Student: The target is an HPt domain-containing protein from unclassified Bacteroidota: MSTQEPKPYNLKKLSGFLGDDPQQVVEMIGLFLETIPPELVLLKENAARGCFDEVATIAHRIKPSLDVFDLQQAMKVIRTLELFSKDGATQREVPALVEELTVTLQYALKIMADELRH

The starting nanobody, numbered sequentially along its chain, is: QVQLVESGGGLVQAGGSLRLSCAASGSTSGIYAMGWYRQAPGKQREVVATSTDAGFTFYADSVKGRFTISRDNDKNTVDLQMNNLKPEDTADYYCRALKLLPSGDSELYWGQGTQVTVSS

Tutor: All structures and outcomes here are computed predictions, not measurements.

Student: Round one puts valine in place of the binder's Thr50 and alanine in place of Pro102. Thr50 rests on target Phe17 and hydrogen-bonds to Gln24, while Pro102's backbone bonds to target Arg79. What happens?

Tutor: Predicted binding is weaker, so the starting design remains the running best. Val50 touches Phe17 and Leu18 but has no hydroxyl for Gln24, and Ala102 makes no lasting contact. Either lost bond could matter.

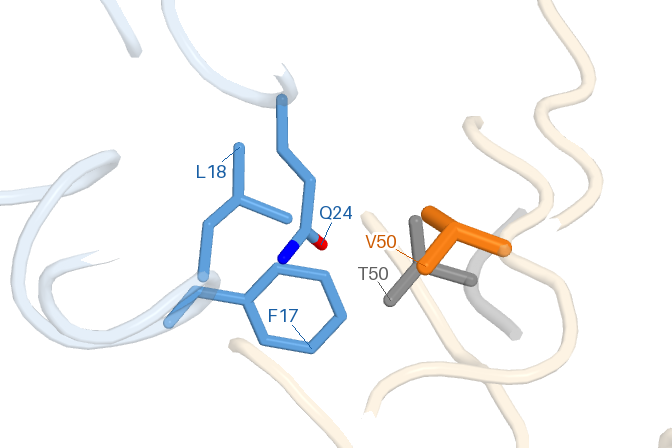
Valine in place of Thr50 near target Phe17, Leu18 and Gln24, with the old side chain gray, the new orange and target residues blue. The close-ups each come from a single predicted structure, whose polar contacts are dashed; the discussion ignores those that don't recur across predictions.

Student: What about valine in place of Gly55, a CDR2 residue that grazes target Leu31?

Tutor: That is predicted to be severely damaging, with no reliable binding arrangement. So faint a contact explains little, but the loop may need glycine's backbone freedom.

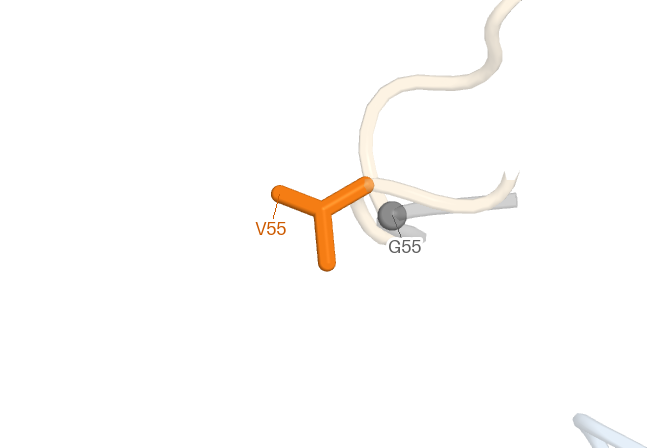
Valine in place of Gly55.

Student: Next come tyrosine in place of Phe58 and methionine in place of Arg96. Phe58 lies against target Gln23, Gln24 and Glu27; Arg96 leans on Phe17 and bonds to Gly16's backbone.

Tutor: The modelled interface deteriorates sharply, and the binder's placement becomes uncertain. Methionine cannot supply arginine's hydrogen bond, though the tyrosine may also contribute.

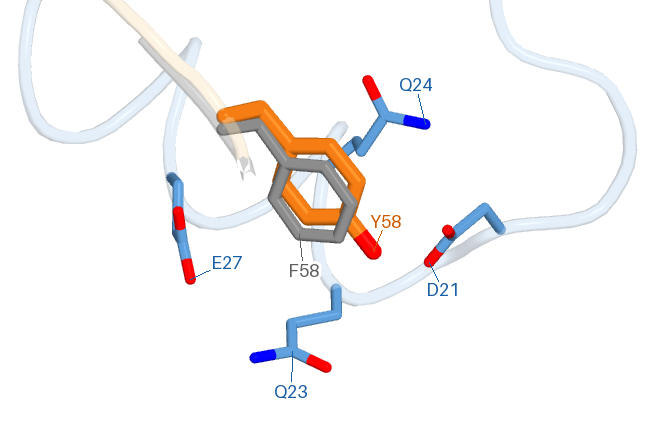
Tyrosine in place of Phe58, near target Gln23, Gln24 and Glu27.

Student: And aspartate in place of Leu98, which sits against target Phe17 from CDR3?

Tutor: Predicted binding is far weaker, and no convincing complex forms. Burying a charge against an aromatic ring probably costs the aspartate its water without compensation.

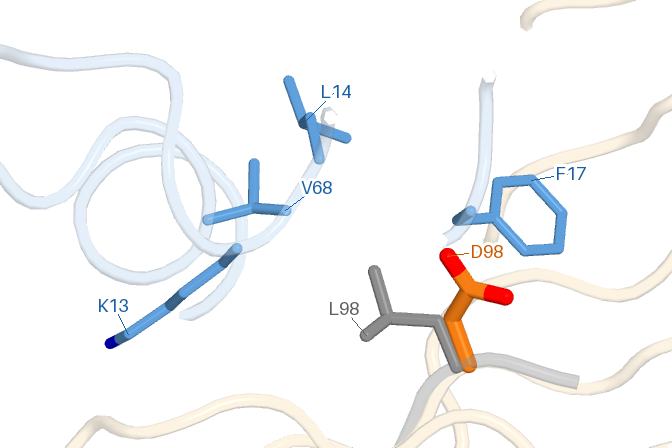
Aspartate in place of Leu98, near target Phe17 and Val68.

Student: Suppose we have proline in place of Gly35 and threonine in place of Leu98. Gly35 brushes target Phe17, and Leu98 packs against it.

Tutor: The predicted effect is strongly negative, with no dependable placement. Proline could distort the strand, and threonine offers less hydrophobic surface; their shares cannot be separated.

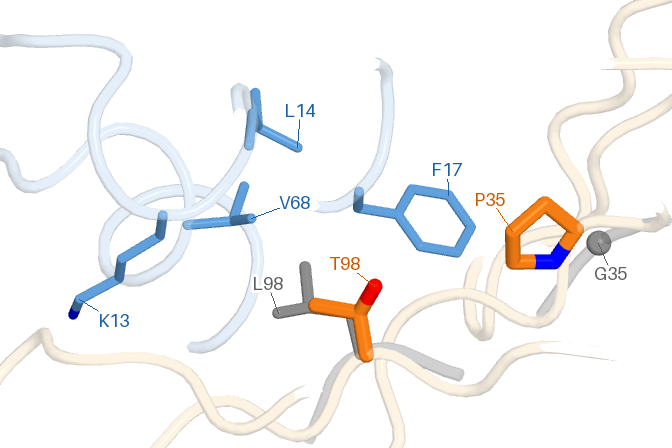
Threonine in place of Leu98 and proline in place of Gly35, near target Phe17.

Student: How about tryptophan in place of Phe56? This CDR2 residue contacts target Gln24, Glu27, Met28 and Leu31.

Tutor: The modelled interface improves, and this becomes the running best. Trp56 settles against Leu31, Phe32 and Thr35, where its larger ring probably covers more nonpolar helix surface. Elsewhere, binder Tyr32 gains a hydrogen bond to Ser65 and Tyr37 one to Leu18's backbone, while Phe58 leaves Gln23.

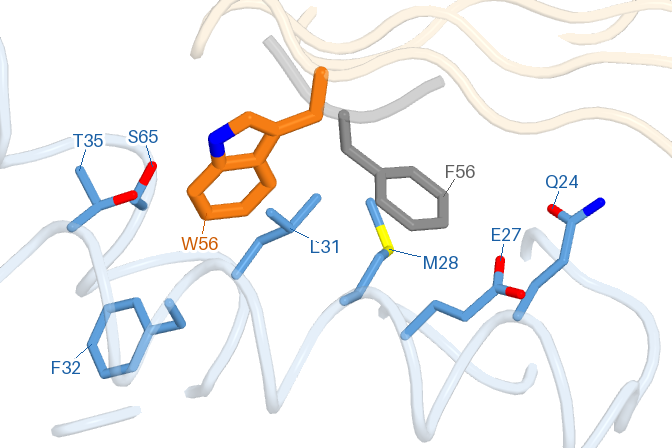
Tryptophan in place of Phe56, near target Leu31, Phe32 and Thr35.

Student: With Trp56 kept, consider glutamine in place of Met34 and proline in place of Leu108. Met34 hardly reaches target Phe17; Leu108 covers Gly16 and Phe17.

Tutor: Together they are predicted to be very damaging, leaving the complex unresolved. Proline may remove that cover, or glutamine may unsettle the nanobody's core, where position 34 usually points.

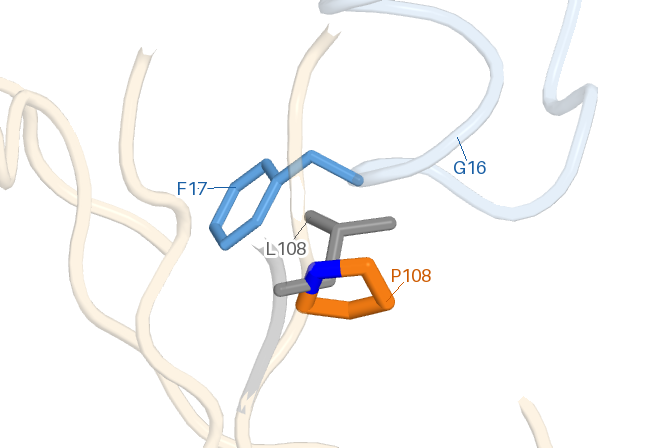
Proline in place of Leu108, near target Gly16 and Phe17.

Student: What follows from tryptophan in place of Gly104, whose backbone hydrogen-bonds to target Lys13?

Tutor: Predicted binding is much weaker. The nanobody docks differently, with Trp104 against target Lys63, Asp67 and Met75. The original CDR3 arrangement may need glycine's small size or flexibility.

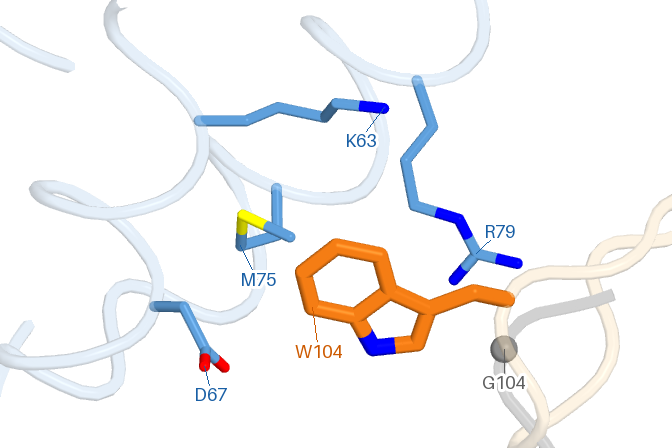
Tryptophan in place of Gly104, near target Lys63, Asp67 and Met75.

Student: And threonine in place of Ser106, which also touches target Lys13?

Tutor: It is predicted to be tolerated, with essentially no change, so the running best keeps serine. Thr106 still meets Lys13, suggesting room for a methyl group, although binder Tyr37 loses contacts with Leu18 and Gly19, and Thr52 with Met28.

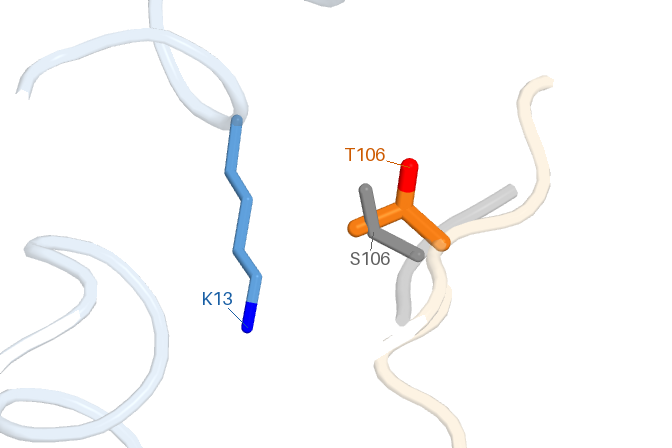
Threonine in place of Ser106, beside target Lys13.

Student: Now take glutamate in place of Leu108, the residue lying over target Gly16 and Phe17.

Tutor: The modelled interface deteriorates greatly. The binder shifts position, and Glu108 has no stable partner. This spot probably needs a nonpolar side chain to shield Phe17.

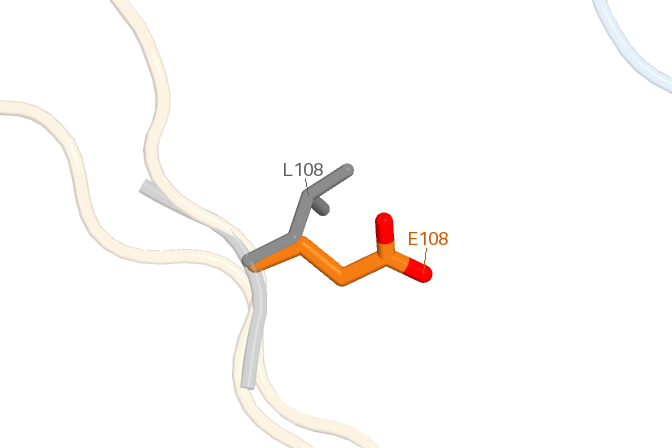
Glutamate in place of Leu108.

Student: What of phenylalanine in place of Tyr32, with serine in place of Leu98? Tyr32, in CDR1, contacts target Pro64, Ser65 and Val68 and hydrogen-bonds to Ser65; Leu98 meets Phe17.

Tutor: The predicted effect is heavily negative, and no trustworthy arrangement emerges. Phenylalanine lacks the hydroxyl, and serine is small and polar. Either could be responsible.

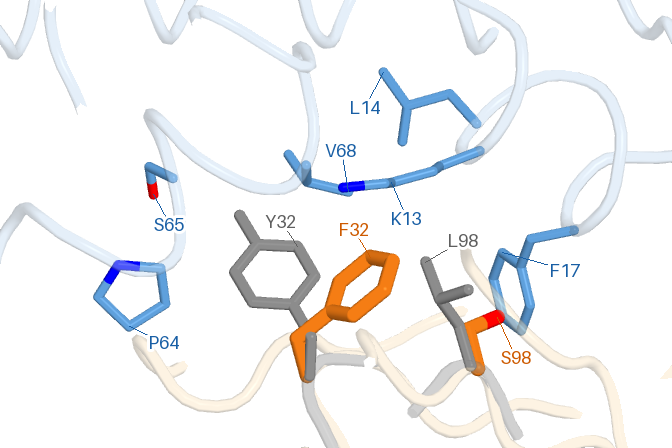
Phenylalanine in place of Tyr32 and serine in place of Leu98, near target Phe17, Ser65 and Val68.

Student: Then leucine in place of Tyr32 alone, at that Pro64, Ser65 and Val68 patch?

Tutor: Predicted binding is far weaker, with no settled position. Hydrophobicity alone seems insufficient: the patch probably wants tyrosine's ring, its hydroxyl, or both.

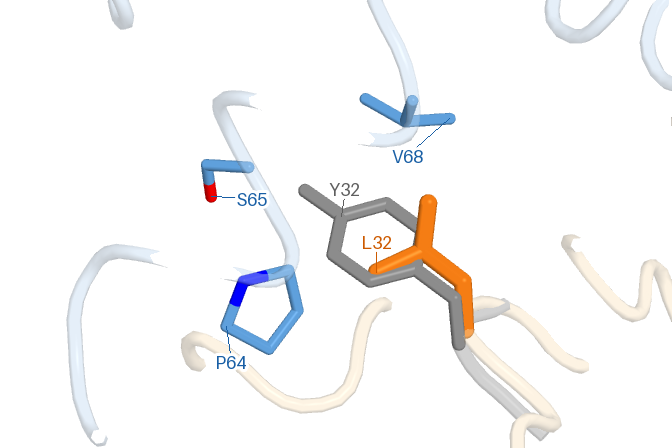
Leucine in place of Tyr32, near target Pro64, Ser65 and Val68.

Student: This round pairs leucine in place of Tyr32, by target Ser65, with tyrosine in place of Arg96, which now bonds to the backbones of Gly16 and Phe17.

Tutor: The pair is predicted to be highly damaging, again without a credible complex. Leu32 does that by itself, so we learn little about Arg96.

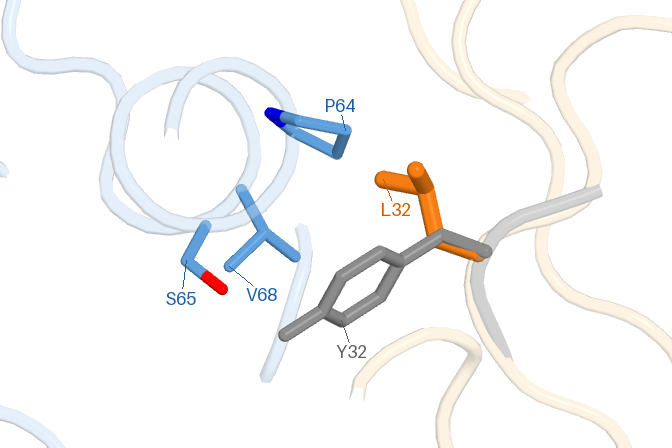
Leucine in place of Tyr32, beside target Pro64, Ser65 and Val68.

Student: What about isoleucine in place of Leu98, against target Phe17, plus aspartate in place of Pro102, whose backbone bonds to Arg79?

Tutor: The modelled interface deteriorates badly, and the docking is uncertain. Isoleucine branches differently, and aspartate frees a backbone that proline constrains; either might disturb CDR3.

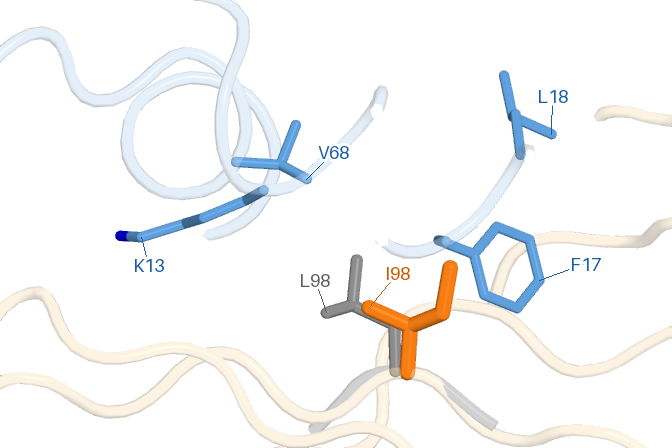
Isoleucine in place of Leu98, near target Phe17, Leu18 and Val68.

Student: Next are threonine in place of Phe58 and alanine in place of Ser106. Phe58 now touches target Gln24, Glu27, Met28 and Leu31, and Ser106 touches Lys13.

Tutor: Predicted binding is stronger, and both substitutions join Trp56 in the running best. Thr58 hydrogen-bonds to Gln24 and contacts Met28, while Ala106 stays against Lys13. Trp56 gains a bond to Thr35 and contact with Phe69, though Thr50 gives up its Gln24 bond and Arg96 its bond to Phe17. The smaller residue at 58 may let CDR2 seat better, but neither substitution can be credited alone.

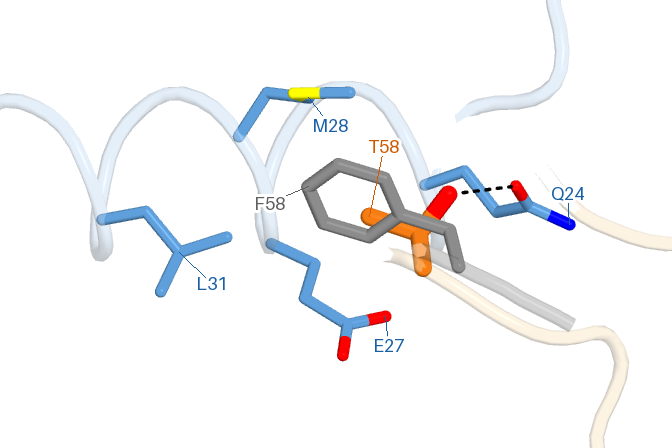
Threonine in place of Phe58, near target Gln24, Glu27, Met28 and Leu31.

Student: From there, how does arginine in place of Thr58 fare, at that contact with target Gln24 and Met28?

Tutor: Its predicted effect is strongly negative, with no reliable docking. Despite acidic target residues nearby, a long, charged side chain probably fits poorly beside Met28.

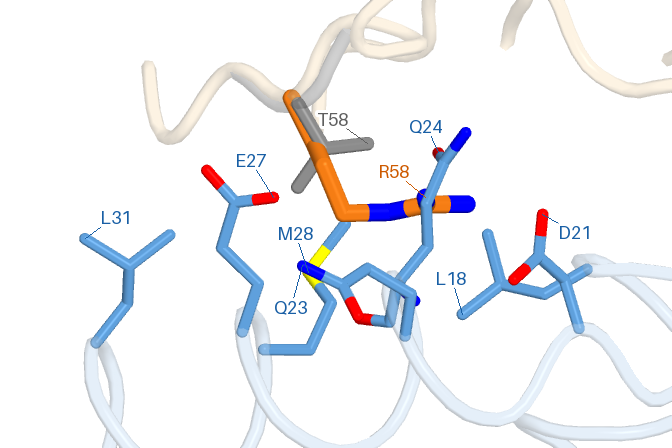
Arginine in place of Thr58, near target Asp21, Gln24, Glu27 and Met28.

Student: And lysine in place of Leu98, on target Phe17, with phenylalanine in place of Gly104, which bonds to Lys13?

Tutor: Predicted binding is much weaker, and the arrangement is undefined. Charge at 98 and bulk at 104 each echo an earlier setback, so both may contribute.

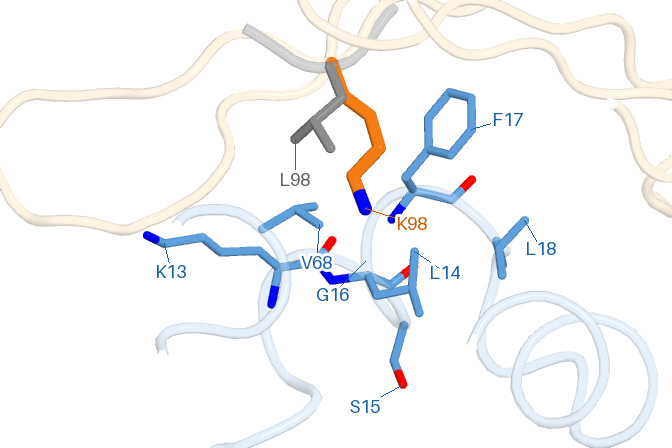
Lysine in place of Leu98, near target Lys13, Phe17 and Val68.

Student: What does isoleucine in place of Leu98 do by itself at the contact with target Phe17?

Tutor: Even this is predicted to be severely damaging, with no convincing complex. Isoleucine is equally large and hydrophobic, so leucine's particular shape probably matters as well.

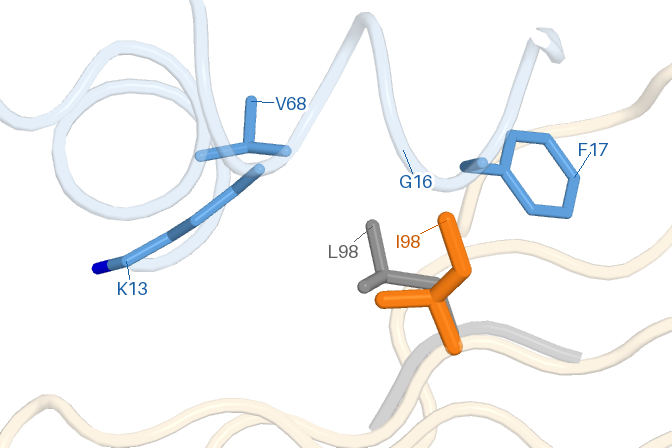
Isoleucine in place of Leu98, near target Gly16, Phe17 and Val68.

Student: Which design is best overall?

Tutor: The one carrying Trp56, Thr58 and Ala106. Its interface is modelled with confidence, and its predicted binding is far stronger than the starting design's: QVQLVESGGGLVQAGGSLRLSCAASGSTSGIYAMGWYRQAPGKQREVVATSTDAGWTTYADSVKGRFTISRDNDKNTVDLQMNNLKPEDTADYYCRALKLLPSGDAELYWGQGTQVTVSS

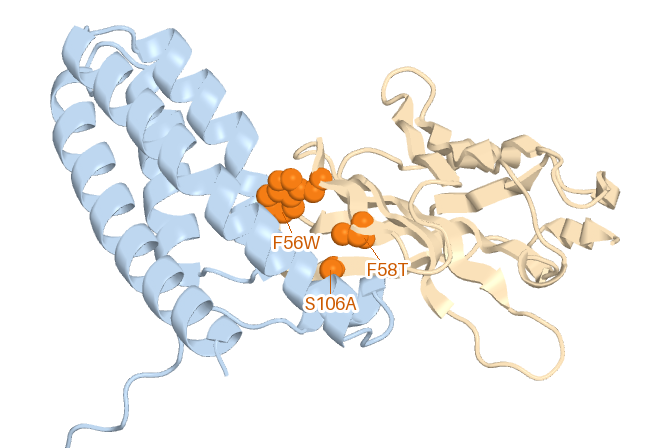
The final complex, with the target pale blue, the binder pale orange and side chains differing from the start as orange spheres.

Student: So what does this target want from a binder?

Tutor: The predictions favor enclosing target Phe17 with binder Ala33, Thr50, Leu98 and Leu108, while Tyr37 and Arg96 hydrogen-bond to the nearby target backbone. Position 98 appears to need leucine specifically, and 108 a nonpolar side chain.

They also favor tryptophan at 56, spread over target Met28, Leu31, Phe32, Thr35 and Phe69, and tyrosine at 32, bonding to Ser65 and sharing Pro64 and Val68 with binder Leu100. Threonine at 58 suits Gln24, though its gain comes paired with Ala106, and small residues at 106 fit against Lys13.

They argue against charged side chains at 58, 98 and 108, against leucine at 32, and against bulkier replacements for Gly55 and Gly104.